Binder design notes: a bacterial SCP orthologue domain

The target is the bacterial SCP orthologue domain-containing protein from Gardnerella, possibly a single domain of it.

Target sequence: MTVIREKDISRGKKSFKLWEDKAKSYMQTSSNLQSINSNAIGISKNDEAMAVRYSLYVLENNVPGGSVEVRVAPWGAVKILKGPISDPHNLTPPDVIELNPDVWLRLACGITFWEDEKEFGNISAVGERDNLSDFLPLDTGI

Starting minibinder sequence: MSEEEADELAEGEAENDEDLDDLAYGIEAFIEVQLRQYAETEGEAEALFRMLMRVVARHVSPRLARRVRRIGRRLLAAHIRELRRRQ

Predicted complex (target, then binder):
């Protein structure tokens, strides 16, 4: 099962760009970057979901592997990074990073930084591989 | 307007049917993967499913949540059958 169907990739890219554009426009008039979310910037749930699924797909392609799950419920999850396969049924403890959709999209677009979102308590991470800052923001091609 | 006509009209007020199908497909796929990866017992599967439905309800319309729950229960039942087969 893939995080995004091949037929939906183009639409996902458009939804991610739309989210990014509206969020960056909102930044021009807001001093609180933590307040940026789909509702505030006028993004539908469908566009939010597609933006999340597309951006997780980009992350998975940039950082292939199976050792860390990045979960953005309820829209999707991917496994990334080389190393022991993360699996709750194995003896190896799973590495899981969990983010709300708006937090993930802010990080993916480069609106906020990993360290700040973590300090605010917006990132749930278990395991040694608990920091994705080296892979963010995503380069989705202008 | 009959109750049936009102229900049909209310469901017609959402985004187009293609958008609802696409959103539901993604959520249903997510639920299936979460159950398969993290639920080793029937009790765990039931608890995880309830939690996932609460998350879904916070993010989508009641119409879509009902659809996701309906399909999700089939996914849950299939997973429980698989767990019983492994015992």
């Amino acid at each position: 099962m893939t995080v995004i169907r091949e037929k939906d990739i183009s639409r996902g890219k458009k939804s991610f760009k739309l989210w990014e554009d509206k969020a960056k426009s909102y930044m021009q008039t807001s001093s609180n970057l933590q307040s940026i979310n789909s509702n505030a910037i006028g993004i539908s749930k469908n566009d939010e979901a597609m933006a999340v699924r597309y951006s997780l797909y980009v992350l998975e392609n940039n950082v292939p592997g199976g050792s860390v799950e990045v979960r953005v419920a309820p829209w999707g999850a991917v496994k990334i990074l080389k190393g022991p396969i993360s699996d709750p049924h194995n003896l190896t403890p799973p590495d899981v990073i969990e983010l709300n959709p708006d937090v993930w999209l802010r990080l993916a677009c480069g609106i906020t930084f990993w360290e700040d979102e973590k300090e605010f308590g917006n990132i749930s991470a278990v395991g040694e591989r608990d920091n994705l800052s080296d892979f963010l923001p995503l380069d989705t091609g202008i | 307007m009959s109750e049936e006509e009102a229900d049909e009209l209310a469901e017609g007020e959402a985004e187009n049917d293609e958008d609802l199908d696409d959103l539901a497909y993604g959520i249903e796929a997510f639920i299936e993967v979460q159950l398969r990866q993290y639920a080793e017992t029937e009790g765990e599967a039931e608890a995880l499913f309830r939690m996932l439905m609460r998350v879904v309800a916070r993010h989508v319309s009641p119409r879509l949540a009902r659809r996701v729950r309906r399909i999700g229960r089939r996914l849950l039942a299939a997973h429980i059958r698989e767990l019983r087969r492994r015992q």

All structures here are computed, and each mutation's effect is inferred from a model's assessment of the interface, not measured.

Round 1. Val33→Ala is expected to help binding. In the binder's second helix, Val33 rests against target Met1, whereas the shorter alanine makes no lasting contact. Binder Phe30 also loses touch with target Ala77. Lost contacts do not explain a gain, though alanine's preference for helices may contribute. This design becomes the parent.

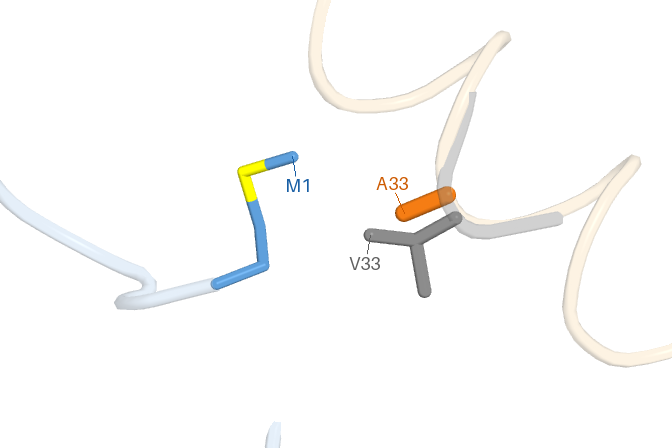
Val33→Ala beside target Met1, with the old side chain in gray, the new one in orange and target residues in blue. Each close-up shows one of several predicted models, with close polar atoms joined by dashes; the description keeps to bonds found in a majority of the models.

Round 2. Ala29→Glu/Gln34→Leu is predicted to diminish binding sharply. Both sit in the second helix, where Ala29 only grazes target Met1 and Gln34 hydrogen-bonds to target Glu69 and Arg71. The mutant cannot be placed reliably on the target. Leucine's side chain cannot make those bonds, a plausible cause, but the added glutamate may share the blame. The parent stays.

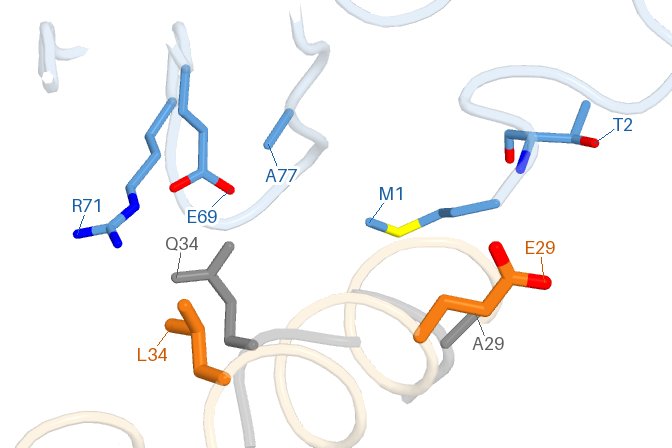
Ala29→Glu/Gln34→Leu with target Met1, Glu69 and Arg71.

Round 3. Phe30→Leu/Val55→Ala is expected to hurt badly. Phe30, in the second helix, lies across target Arg71, Ala73, Pro74 and Gly76, and Val55 joins it from the third helix against Ala73 and Pro74. With both side chains trimmed, no dependable binding mode emerges. The pair probably removes too much nonpolar cover from this target loop, and it is dropped.

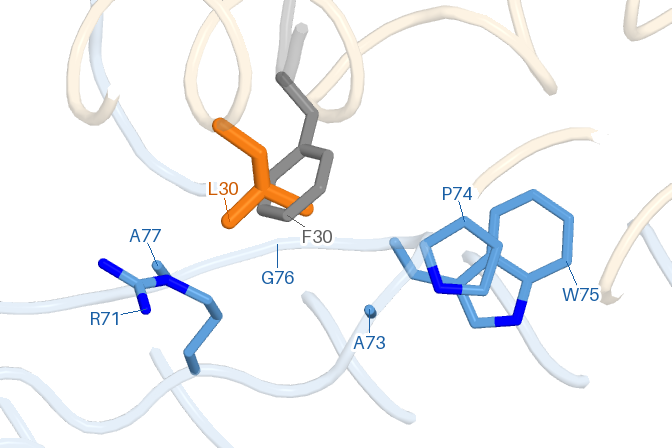
Phe30→Leu among target Arg71, Ala73, Pro74 and Gly76.

Round 4. For Phe30→Thr, the prediction is a steep fall in binding. The model no longer settles on a convincing complex. Threonine is short, branched and partly polar, so it probably cannot span the surface that the phenyl ring covers from target Arg71 to Gly76. Phe30 is retained.

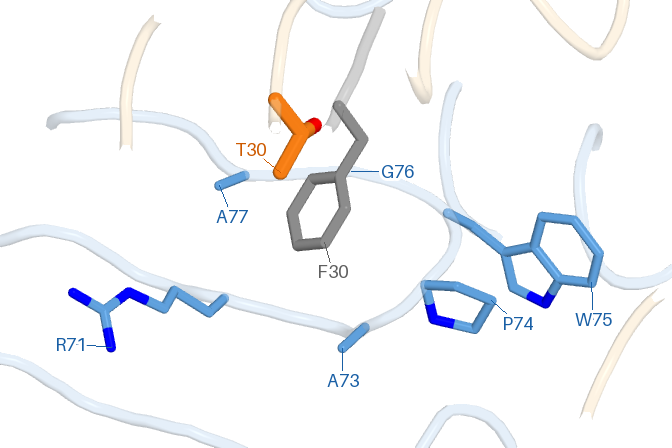
Phe30→Thr against the target stretch from Arg71 to Ala77.

Round 5. Leu23→His/Gln37→Tyr is predicted to diminish binding. In the second helix, Leu23 sits against target Trp75; histidine keeps that contact and also reaches target Asn46. Further along the helix, Tyr37 leans on target Lys79 and Pro94, where glutamine only brushed the surface. Binder Asp22 gains a salt bridge to target Lys7, while binder Asp19 loses its backbone hydrogen bond to Asn46. A polar ring may suit Trp75 less well than leucine, but the two mutations cannot be separated, and neither is kept.

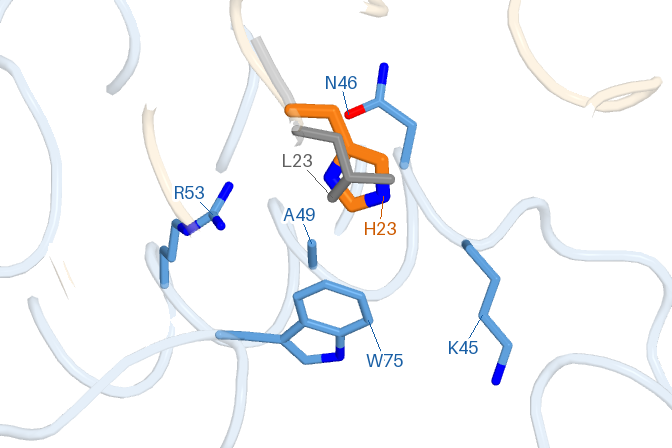
Leu23→His near target Asn46 and Trp75.

Round 6. Leu23→Arg is expected to hurt considerably. Arginine leaves target Trp75 for Asn46, and the binder shifts. Binder His59 parts from target Pro101, and the Asp19 bond to Asn46 goes. Binder Asp22 pairs with target Lys7 but also approaches the like-charged Asp8. Leucine's nonpolar fit against the tryptophan seems to help hold the binder in position, and the parent keeps it.

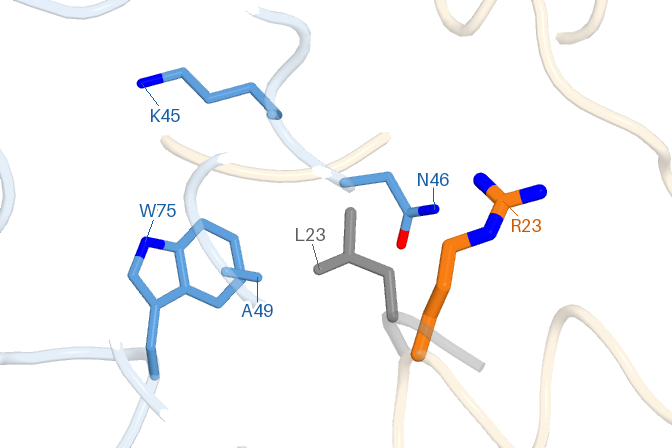
Leu23→Arg with target Lys45, Asn46, Ala49 and Trp75.

Round 7. Phe30→Leu, on its own, is predicted to diminish binding severely. Again there is no trustworthy complex, so this mutation is enough for a loss like that in round 3, even with Val55 intact. Being hydrophobic is evidently insufficient: the patch around target Pro74 and Gly76 appears to need a broad, flat ring. The parent is unchanged.

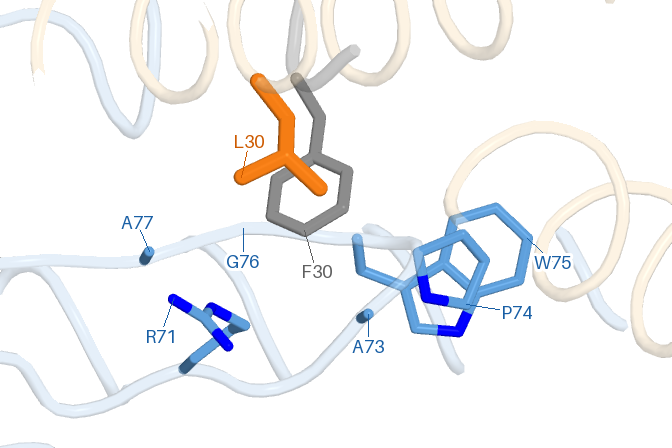
Phe30→Leu beside target Arg71, Ala73, Pro74 and Gly76.

Round 8. Leu23→Arg/Glu40→Arg is expected to hurt. As in round 6, Arg23 gives up target Trp75 for Asn46. In the loop after the binder's second helix, Glu40 lies against target His89, while Arg40 only skims target Asn90 and Leu91. The Asp19 bond to Asn46 is lost, as is binder Gln34's packing against target Arg71. Round 6 points to Arg23 as the likely cause, though the contacts leave unclear why this loss is milder. The pair is discarded.

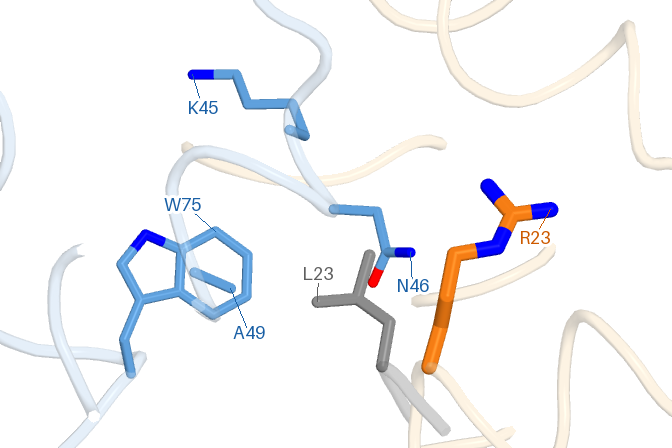
Leu23→Arg near target Asn46 and Trp75.

Round 9. Glu40→Arg alone leaves predicted binding about the same. The contact with target His89 disappears and nothing steady replaces it. Since even a charge reversal is tolerated, this loop position probably contributes little. The mutation is not carried forward.

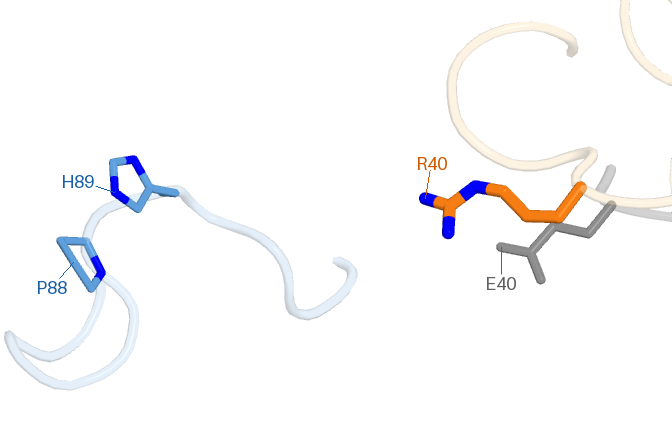
Glu40→Arg near target Pro88 and His89.

Round 10. A large drop in binding is predicted for Asp19→Asn/Val55→Leu. Early in the second helix, Asp19 lies against target Asn46 and forms a backbone hydrogen bond with it; asparagine scarcely reaches it. Leu55 keeps target Ala73 but loses Pro74, and binder His59, a helical turn away, comes off target Trp75 and Pro101. The bulkier leucine may lever the third helix away, although removing Asp19's charge could also matter. The parent stands.

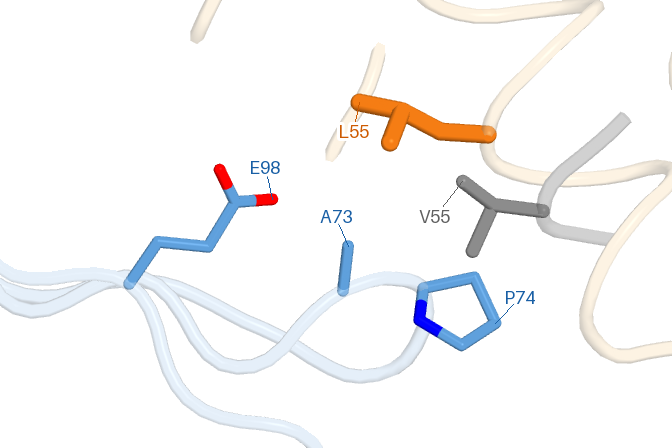
Val55→Leu with target Ala73, Pro74 and Glu98.

Round 11. Phe30→Val is expected to hurt greatly. The contacts spanning target Arg71 to Gly76 give way to an uncertain placement of the whole binder. Valine resembles threonine without the hydroxyl, so their shared result suggests that missing size and shape matter more than polarity. Phe30 stays.

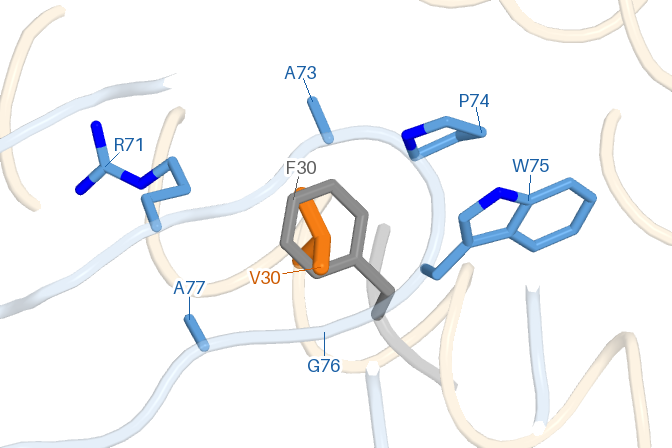
Phe30→Val facing target Arg71, Ala73, Pro74 and Gly76.

Round 12. Tyr38→Ser is predicted to diminish binding markedly. Late in the second helix, Tyr38 hydrogen-bonds to target Glu69 and rests against both it and Pro88. Serine trades all this for a hydrogen bond to target Arg71. The position seems to need a side chain long enough to engage Glu69, so serine is set aside.

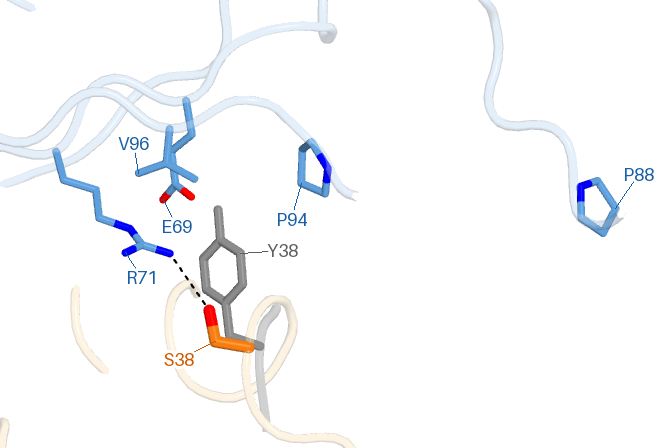
Tyr38→Ser with target Glu69, Arg71 and Pro88.

Round 13. Glu15→Leu is expected to make little difference. In the loop between the binder's first two helices, Glu15 has no stable partner on the target, and leucine merely brushes target Asn46. A hydrophobic side chain probably finds too little to bury here. The parent is kept.

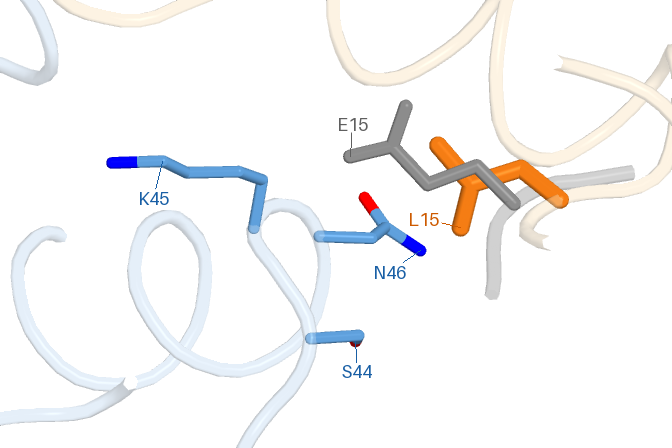
Glu15→Leu near target Ser44, Lys45 and Asn46.

Round 14. With Glu40→Asp, predicted binding is essentially unchanged. The shorter acid stays against target His89 and adds a hydrogen bond to it. Together with round 9, this suggests that neither strengthening nor removing this peripheral contact counts for much. Glu40 remains.

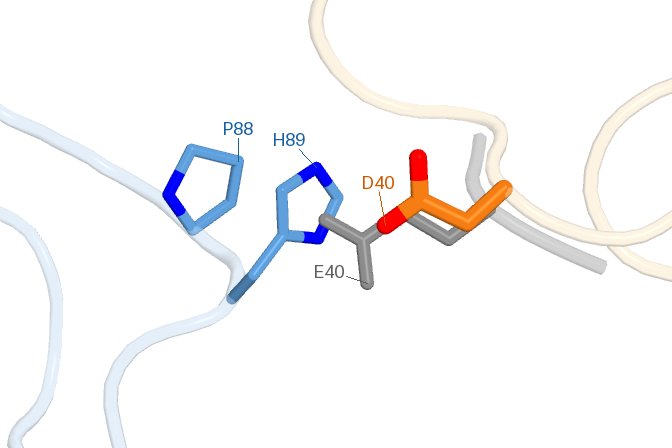
Glu40→Asp beside target Pro88 and His89.

Round 15. Glu11→Lys is predicted to boost binding. Neither side chain at this first-helix position makes steady contact with the target, and binder Asp19 even loses its backbone bond to target Asn46. The contacts do not account for the gain; one possibility is that lysine eases repulsion within the binder's very acidic opening stretch. This becomes the parent, carrying Lys11 and Ala33.

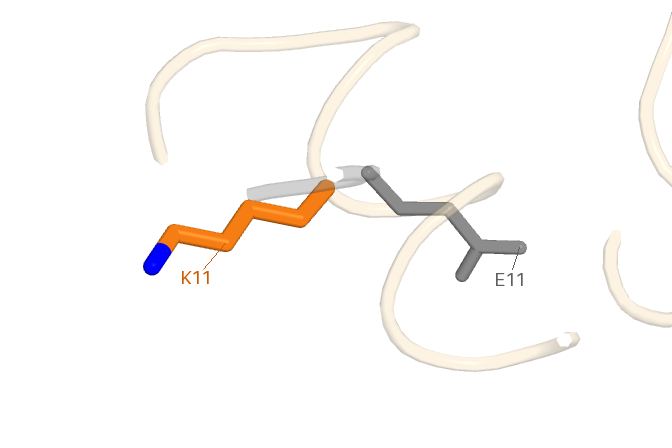
Glu11→Lys, with no target residue close enough to be drawn.

Round 16. Gln37→Arg/Val56→Asp is expected to hurt heavily. In the parent, Gln37 only grazes target Glu69 and Lys79, and Val56, in the third helix, is at the fringe of target Pro74. The mutant has no reliable bound arrangement. Aspartate may disrupt nonpolar packing within the binder, or arginine may be repelled by Lys79, but neither is tested alone. Both are dropped.

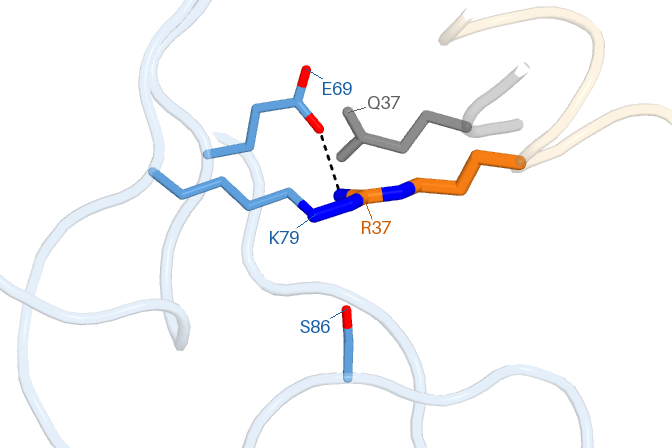
Gln37→Arg with target Glu69, Lys79 and Ser86.

Round 17. Tyr38→His/Met51→Arg is expected to help. Histidine gives up tyrosine's packing against target Glu69 but hydrogen-bonds to both Glu69 and Arg71, as suits a ring able to donate and accept. In the third helix, Met51 has no lasting target contact, while Arg51 comes near target Arg71, normally an unfavorable pairing. Binder Gly12 also gains a backbone-to-backbone hydrogen bond with target Lys45. His38 is an appealing explanation, but the credit belongs to the pair, and both enter the parent.

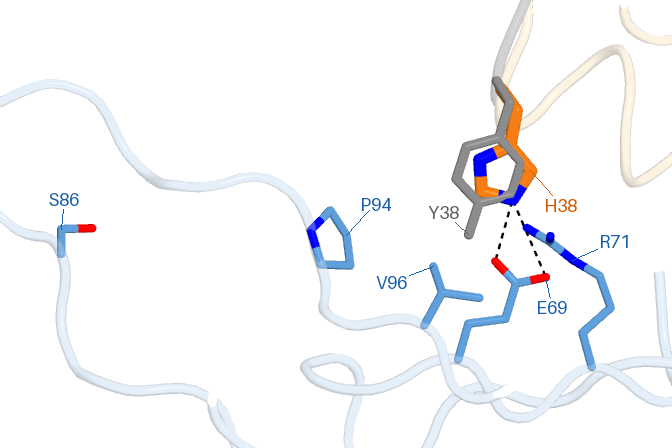
Tyr38→His with target Glu69, Arg71 and Pro94.

Round 18. Phe30→His/Gln34→Arg is predicted to diminish binding drastically. No credible complex remains. Histidine offers a smaller, more polar ring to the patch around target Pro74, and arginine puts a positive charge where Gln34 bonds to target Glu69 and Arg71. Either could be responsible, and the parent stays.

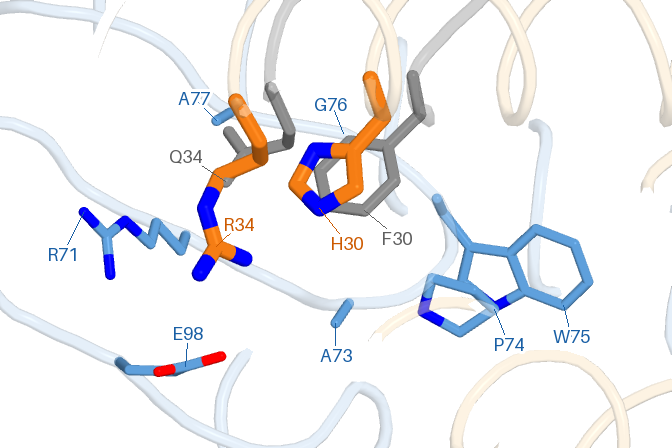
Phe30→His/Gln34→Arg with target Arg71, Ala73, Pro74 and Gly76.

Round 19. Leu23→Ile is expected to hurt. Isoleucine still meets target Trp75 and additionally touches Asn46, while binder Glu13 loses its packing against target Lys45. Every replacement tried at position 23 reaches Asn46 and appears in a poorer design, which suggests that leucine's particular shape matters as well as its hydrophobicity. Leu23 is retained.

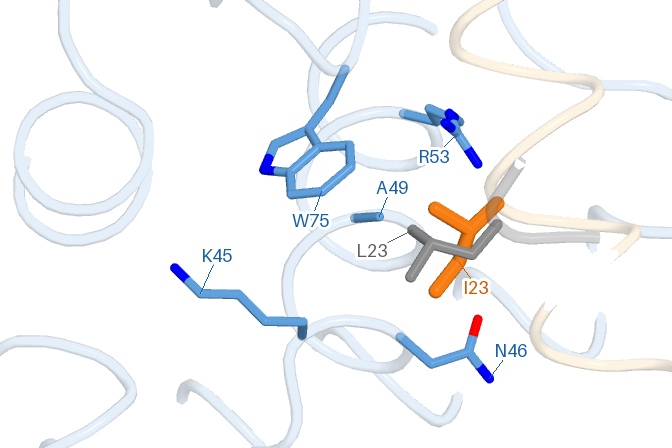
Leu23→Ile with target Lys45, Asn46 and Trp75.

The best design overall is the parent from round 17, carrying Glu11→Lys/Val33→Ala/Tyr38→His/Met51→Arg. It is predicted to bind far better than the starting design, with a confidently modelled interface.

Final sequence: MSEEEADELAKGEAENDEDLDDLAYGIEAFIEAQLRQHAETEGEAEALFRRLMRVVARHVSPRLARRVRRIGRRLLAAHIRELRRRQ

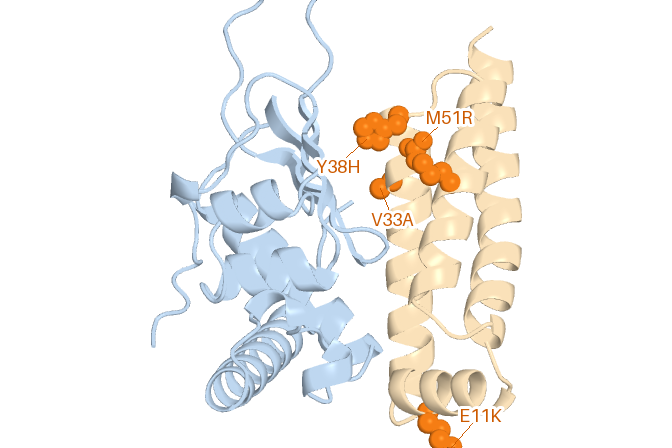
The whole final complex, with the target in pale blue, the binder in pale orange and side chains that differ from the start as orange spheres.

The predictions favor a binder that covers the target's Ala73–Gly76 loop with closely fitted side chains: a phenyl ring at binder position 30 and leucine at 23 against target Trp75. Binder Val55, Ile27 and His59 complete this cover, though their individual contributions are untested. Beside it, target Glu69 and Arg71 appear to suit side chains that can hydrogen-bond to both, as binder Gln34 and His38 do. At the other edge, the final model has salt bridges from binder Asp19 to target Arg11 and from binder Asp22 to target Arg5 and Arg11, with backbone bonds to target Lys45 and Asn46.

The predictions also favor alanine at binder position 33, lysine at 11, and Arg51 in company with His38, while positions 15 and 40 tolerate the changes tried. They argue against smaller side chains at 30, charged or differently branched ones at 23 and serine at 38 and, less certainly because only paired mutations test them, against replacing Asp19, Gln34, Val55 or Val56.